The target is a polymerase beta nucleotidyltransferase domain-containing protein: MTCDSRVQPLLRNIVEQAKGDATILAVMLFGSTARGEQHPDSDVDICLVLEPGTYAPEVLMDTRLGYLAAFPADIQIFQQLPIYIRQRVLKEGKVLWCRDEDALYDLAWRTVQAFDDFKPLYDRYLDEVARDRP

The starting binder is a nanobody: QVQLQESGGGLVQAGGSLRLSCAASGRGFKIVVMGWFRQAPGKEREFVAAVLVSSGSTYNADSVKGRFTISRDNAKNTVSLQMNSLKPEDTAVYYCAALALSEETGSFDVYWGQGTQVTVSS

A model of the two together, with the target as the first chain:
């Protein structure tokens, strides 16, 4: 089993809702909570990974808003994130639950490919910003 | 930590064949995808082929489809890339890559081999 079933009550409730929503492939915890740095006042950061596919922007927003309304957590949709943030969610987060491991692993690998294609452009941008500073 | 050990690179005539191998080892990680990327001089690194370890499903870049075959050896946690009908444009450093899922943290990380040179002469 690649998903941890010992989630806290909030995390458990989010995962249970995701299990009932066929569009959700996986639930990931990220941010300070995922790194074990949670402060009592810290927000819980959740990334919902949707099944592979093409989505209208309003479908993604409706999904996100539905979870934001139901849970006291910061909710992000993986497919709404820029590629460099997707890569960080995968590298720094924790998979709490997934519907289909092979689908999640394929998506993670495709994110690696996309980030690898993107990284040279991003690195050039950072170099230009640094060069503009006095 | 995951360690990747590559072998099989070399010099070959156009139209020839080479077989690359990559063995993955490590504790506390589940290797979930293994694959190959390549980088020619002055170009960006590009995807070549990958296999999902559990299902055995494979993927190839369009540029190598029909010529390169990725496979895995279940007994040795090893993946191989059979490269047939090689062309001078296949000349590159080939890197093994593995996507690993941490059993402790539940996060993904990508590990890279040192690379092996493949040179296809005309």
């Amino acid at each position: 089993m690649t998903c941890d079933s010992r989630v806290q009550p909030l995390l458990r409730n989010i995962v249970e809702q995701a299990k009932g929503d066929a569009t959700i492939l996986a639930v990931m915890l990220f941010g300070s909570t995922a790194r074990g740095e949670q402060h009592p006042d810290s927000d819980v950061d959740i990334c919902l990974v949707l099944e592979p596919g093409t989505y209208a922007p309003e479908v993604l927003m409706d999904t996100r808003l539905g979870y934001l309304a139901a849970f006291p957590a910061d909710i992000q949709i993986f497919q709404q994130l820029p590629i460099y943030i997707r890569q960080r969610v995968l590298k720094e987060g924790k998979v709490l639950w997934c519907r289909d491991e092979d689908a999640l692993y394929d998506l993670a690998w495709r994110t690696v490919q996309a980030f690898d294609d993107f990284k040279p452009l991003y690195d050039r941008y950072l170099d230009e910003v640094a060069r503009d500073r006095p | 930590q995951v360690q990747l050990q590559e072998s099989g690179g070399g010099l070959v005539q156009a139209g020839g064949s080479l077989r690359l191998s990559c063995a993955a080892s490590g504790r506390g990680f589940k290797i979930v995808v293994m694959g190959w990327f390549r980088q020619a001089p002055g170009k960006e690194r590009e995807f070549v082929a990958a296999v999902l370890v559990s299902s055995g499903s494979t993927y190839n870049a369009d540029s190598v489809k029909g010529r390169f075959t990725i496979s895995r050896d279940n007994a040795k946690n090893t993946v191989s890339l059979q490269m047939n009908s090689l062309k001078p444009e296949d000349t590159a450093v080939y890197y093994c890559a593995a996507l690993a899922l941490s059993e402790e943290t539940g996060s993904f990380d990508v590990y890279w081999g040192q690379g092996t040179q493949v040179t296809v002469s005309s």

The site is mostly helical, running from target E101 to R124, with an adjoining stretch from L90 to V95 that ends in a strand. In the starting design, binder V33, F37, F47, A50, A97 and L99 surround target W109, while binder V32, V33, L101 and F108 meet target Y105. CDR2 faces the target's acidic D102 and D106, and CDR3 hydrogen-bonds to the target backbone at L90, K91 and V95. Numbering is sequential along each chain and follows no antibody scheme. Every structure and outcome here is a computational prediction, with no lab measurement behind it.

The first design combines V32I in CDR1 with F108I in CDR3, and predicted binding is greatly reduced. Originally, V32 rests against target Y105, and F108 lies among target L90, V95, L104, Y105 and A108. The variant cannot be placed reliably on the target, so its contacts are unknown. Isoleucine may fill the phenyl ring's hydrophobic pocket poorly, or crowd position 32, but the effects cannot be separated. Neither mutation is kept.

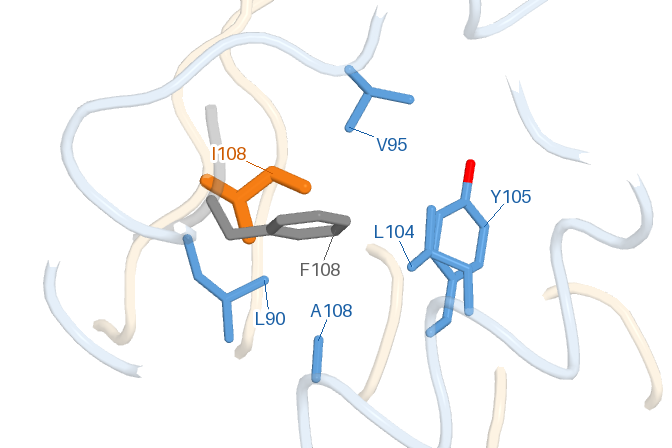
F108I laid onto the starting pose, with the old side chain in gray, the new one in orange and target L90, V95, L104, Y105 and A108 in blue. In every panel, a dashed line is a polar contact in that particular model; the text follows the consensus of the predictions, so the two can differ.

With L52Q and S57K, both in CDR2, predicted binding is greatly improved. L52 presents a hydrocarbon side chain to target D102 and D106, whereas Q52 stays against D102 and hydrogen-bonds to its backbone. S57 has no lasting contact, whereas K57 forms a salt bridge with target D106, despite the like charge of target R110 nearby. Polar and positive groups plausibly suit this acidic patch, though neither mutation can take the credit alone. This becomes the best design so far.

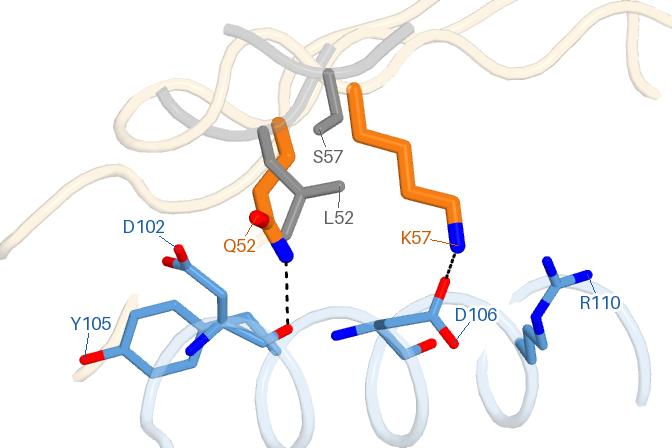
L52Q and S57K with target D102, Y105, D106 and R110.

Y59D, also in CDR2, leaves predicted binding essentially unchanged. The tyrosine hydrogen-bonds to target D106 and lies against D106, W109 and R110. Aspartate exchanges these contacts for a salt bridge with R110, while binder F37 gains contact with target Q113 and binder W112 with target D116. The gains appear to offset the losses, and Y59 stays.

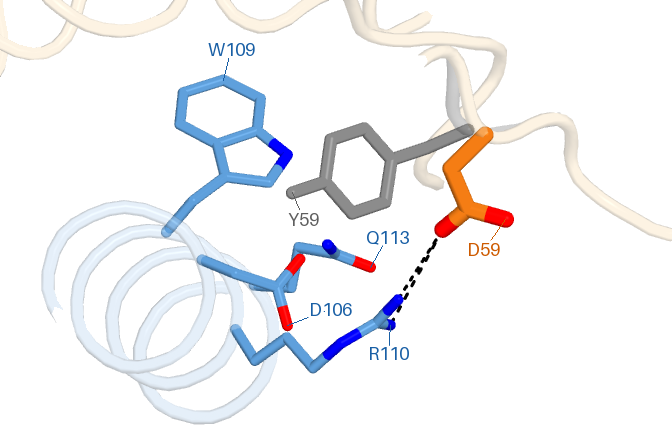
Y59D beside target D106, W109, R110 and Q113.

The next design carries E103S in CDR3, and predicted binding is about the same. Neither glutamate nor serine engages the target consistently, which probably explains why removing the charge matters so little. The mutation is not carried forward.

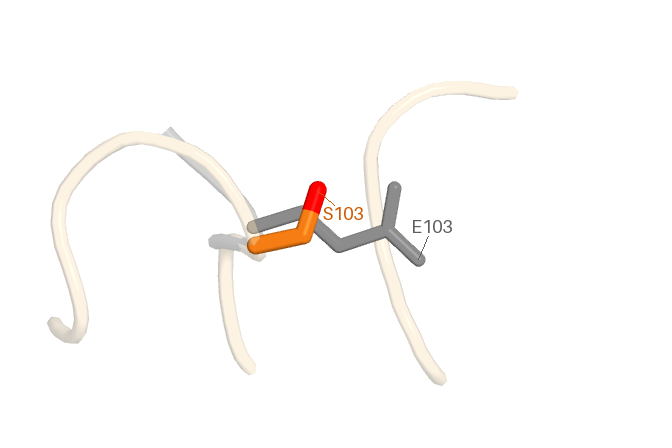
E103S, with no target residue close enough to be drawn.

With Y59G, predicted binding is reduced. Glycine gives up the tyrosine's contacts with target D106, W109 and R110 and, unlike aspartate, offers nothing in their place. Other contacts shift too: binder S55 gains a hydrogen bond to target D102, while binder K30 loses one to target Y105. Together, the two mutations at 59 suggest that it needs a side chain that engages the target, though not necessarily an aromatic one. Y59 is retained.

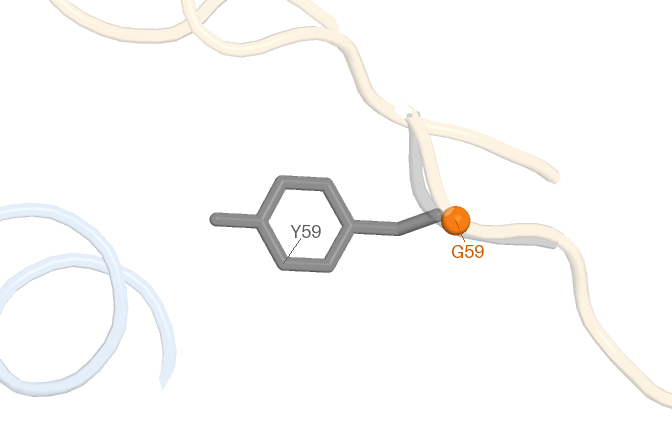
Y59G, with the earlier binder laid onto the new pose and no target residue near enough to show.

L99I in CDR3 sharply reduces predicted binding. Leucine sits against target A108 and W109, and isoleucine touches both and adds V112, so the local contacts do not explain the drop. Elsewhere, binder K30 loses its hydrogen bond to target Y105, and binder Y59 and D109 lose close contact with target R110 and K91, respectively. Branching next to the backbone may alter how the nanobody seats on the helix. The leucine stays.

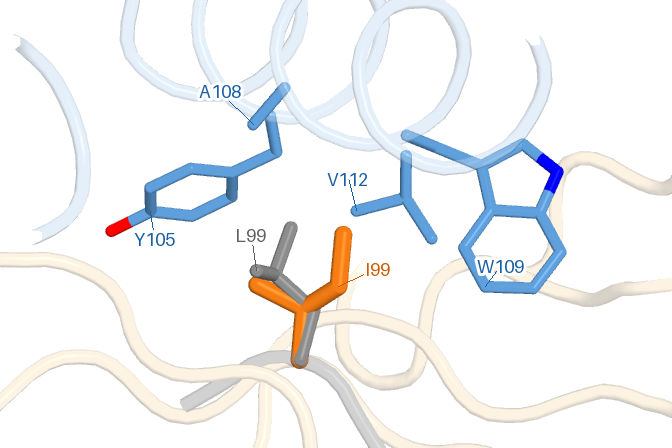
L99I among target Y105, A108, W109 and V112.

For K30M in CDR1, predicted binding is effectively unchanged. Lysine forms a salt bridge with target E101 and both hydrogen-bonds to and leans on target Y105. Methionine keeps only the nonpolar contact with Y105. The polar interactions may add little net benefit, as is common where water competes for the same groups. The best design so far keeps K30.

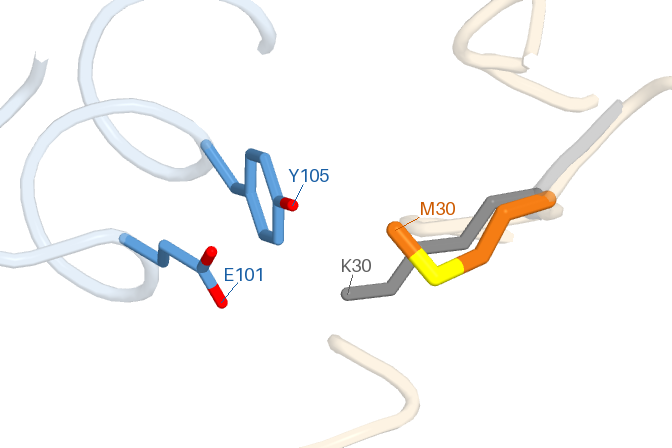
K30M next to target E101 and Y105.

Another CDR1 design introduces V33I, and predicted binding is reduced. In the best design so far, valine touches target W109. Isoleucine reaches both W109 and Y105, but binder Y59 loses contact with target W109 and R110, and binder F37 with target D116. The extra carbon may disturb a close fit around the tryptophan, costing more than the added contact returns. V33 remains.

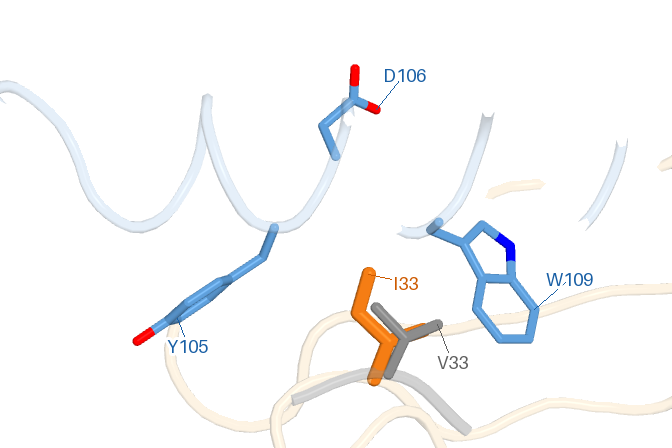
V33I with target Y105, D106 and W109.

G106R in CDR3 improves predicted binding. Glycine contributes a backbone-to-backbone hydrogen bond with target V95. Arginine preserves it, adds another hydrogen bond to the V95 backbone and lies along target K94 and V95, although binder F108 loses touch with V95. No salt bridge appears, so the benefit probably comes from a long side chain covering the strand and donating a hydrogen bond. R106 joins Q52 and K57 in the best design so far.

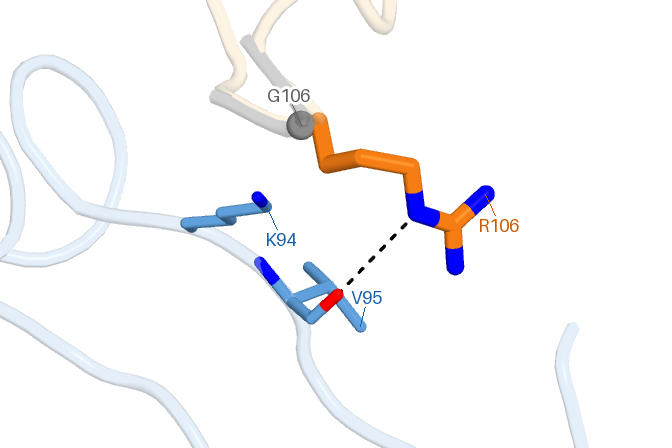
G106R alongside target K94 and V95.

When Q52F in CDR2 is paired with D109G in CDR3, predicted binding is greatly reduced. Phenylalanine trades the hydrogen bond to target D102 for contacts with target Y105, D106 and W109, and binder K57 loses its salt bridge with D106. Glycine removes the aspartate's salt bridge and all steady contact with target K91. A bulky ring may disrupt the polar CDR2 contacts, and glycine may loosen CDR3, but their shares of the loss are unknown. Both are discarded.

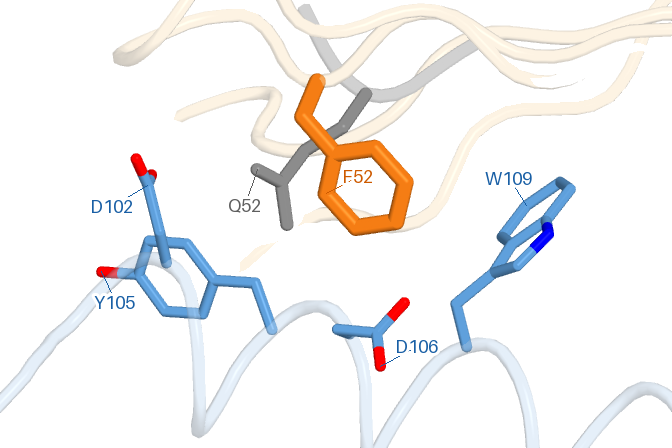
Q52F near target D102, Y105, D106 and W109.

A design with L101W and R106G, both in CDR3, shows reduced predicted binding. Leucine rests on target Y105, whereas the larger tryptophan only grazes Y105 and V95. Glycine keeps the backbone pairing with target V95 but gives up the arginine's additional contacts. Undoing the earlier gain at 106 could account for the drop, leaving the effect of tryptophan itself uncertain. L101 and R106 are retained.

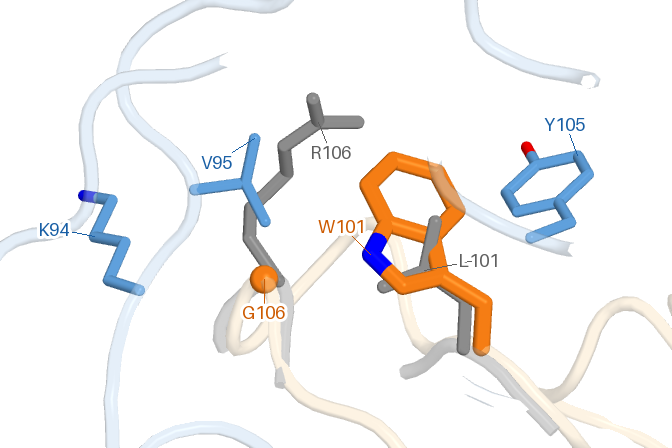
L101W and R106G with target K94, V95 and Y105.

With S107E in the same loop, predicted binding is reduced. Serine hydrogen-bonds to the backbone of target K91. Glutamate loses that bond and sits against target E92, while binder D109 fits less closely against K91. Replacing a small hydrogen-bond donor with a carboxylate beside another acid is a plausible cause. The serine is kept.

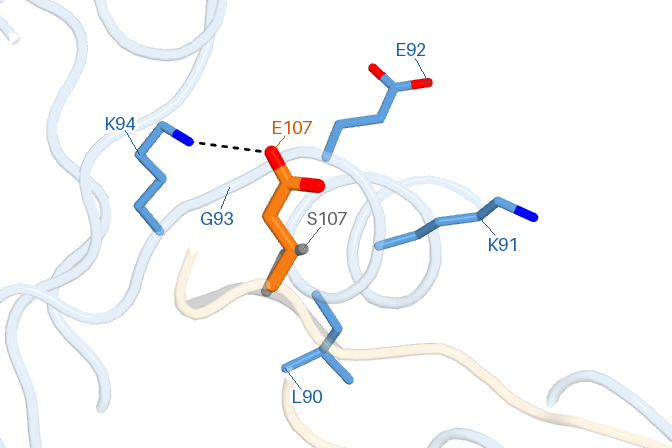
S107E beside target L90, K91, E92, G93 and K94.

S55A in CDR2 makes no appreciable difference to predicted binding. Serine only brushes target D102, and alanine settles against it somewhat more fully. The hydroxyl seems dispensable, with either small residue accommodated. The best design so far retains S55.

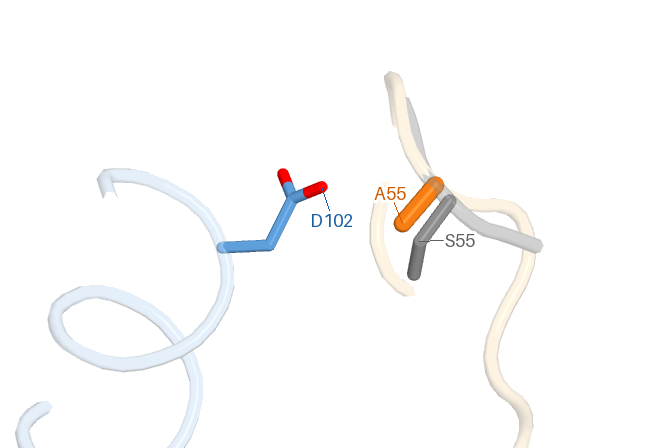
S55A next to target D102.

The design carrying V32Y in CDR1 has greatly reduced predicted binding. Valine lies against target Y105, but the tyrosine variant yields no dependable model of the complex, so no new contacts can explain the result. Position 32 may have little room for anything larger than valine. That would also fit the earlier design containing V32I, although F108I confounds that comparison. V32 stays.

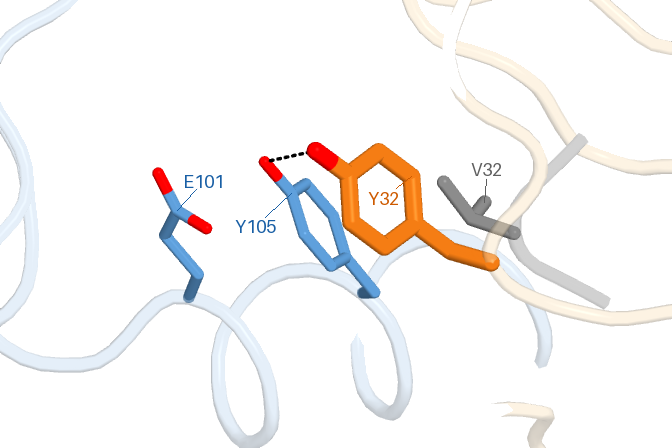
V32Y with target E101 and Y105.

After D109N in CDR3, predicted binding is about level. Aspartate lies against target K91 and forms a salt bridge with it, whereas the neutral, similarly sized asparagine makes only glancing contact. The salt bridge therefore appears dispensable, and its loss alone is unlikely to explain the earlier result for Q52F with D109G. The mutation is not adopted.

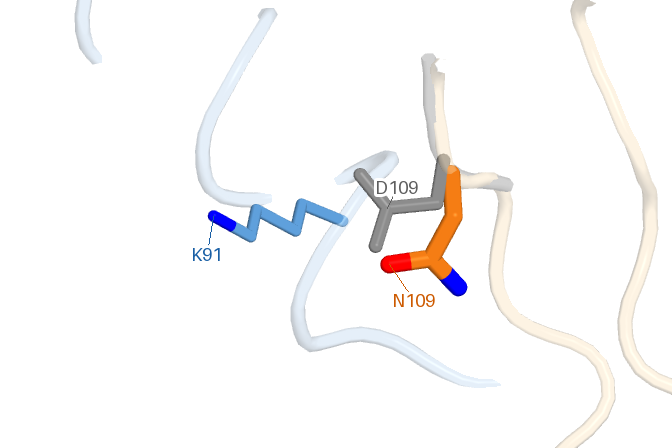
D109N beside target K91.

The best design overall carries L52Q, S57K and G106R. Its predicted binding is greatly improved over the start, and its interface is modelled with confidence.

Its sequence is: QVQLQESGGGLVQAGGSLRLSCAASGRGFKIVVMGWFRQAPGKEREFVAAVQVSSGKTYNADSVKGRFTISRDNAKNTVSLQMNSLKPEDTAVYYCAALALSEETRSFDVYWGQGTQVTVSS

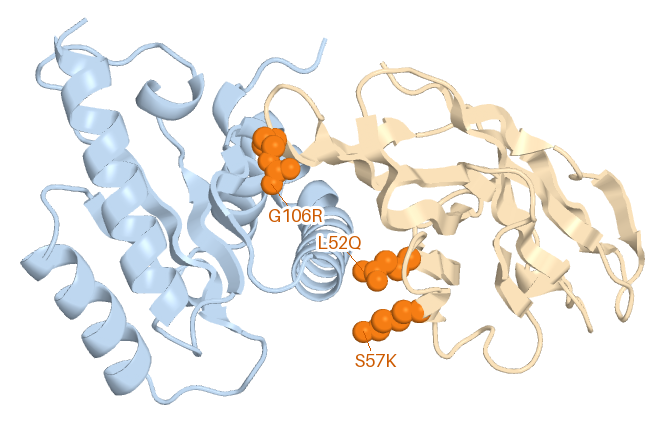
The whole final complex, with the target in pale blue, the binder in pale orange and the side chains of Q52, K57 and R106 as orange spheres.

Against this target, the predictions favor a closely fitted hydrophobic center. Binder V33, F37, F47, A50 and L99 enclose target W109, while binder V32, L101 and F108 meet target Y105. Valine at 32 and 33 and leucine at 99 are worth preserving, since even conservative mutations at 33 and 99 reduce predicted binding while adding local contacts. L101 and F108 are also prudent to keep, though neither is mutated alone.

Around that center, the predictions favor polar complementarity and hydrogen bonds to the target backbone. In CDR2, that means Q52 and K57 together facing target D102 and D106, with an interacting side chain such as tyrosine or aspartate at binder position 59. In CDR3, it means arginine at 106 along target K94 and V95, and a small donor, serine, at 107. Binder positions 30, 55, 103 and 109 tolerate the single mutations tried, without gain. The predictions argue against added bulk at 32 or 33, isoleucine at 99, glycine at 59, glutamate at 107, and phenylalanine at 52 combined with glycine at 109.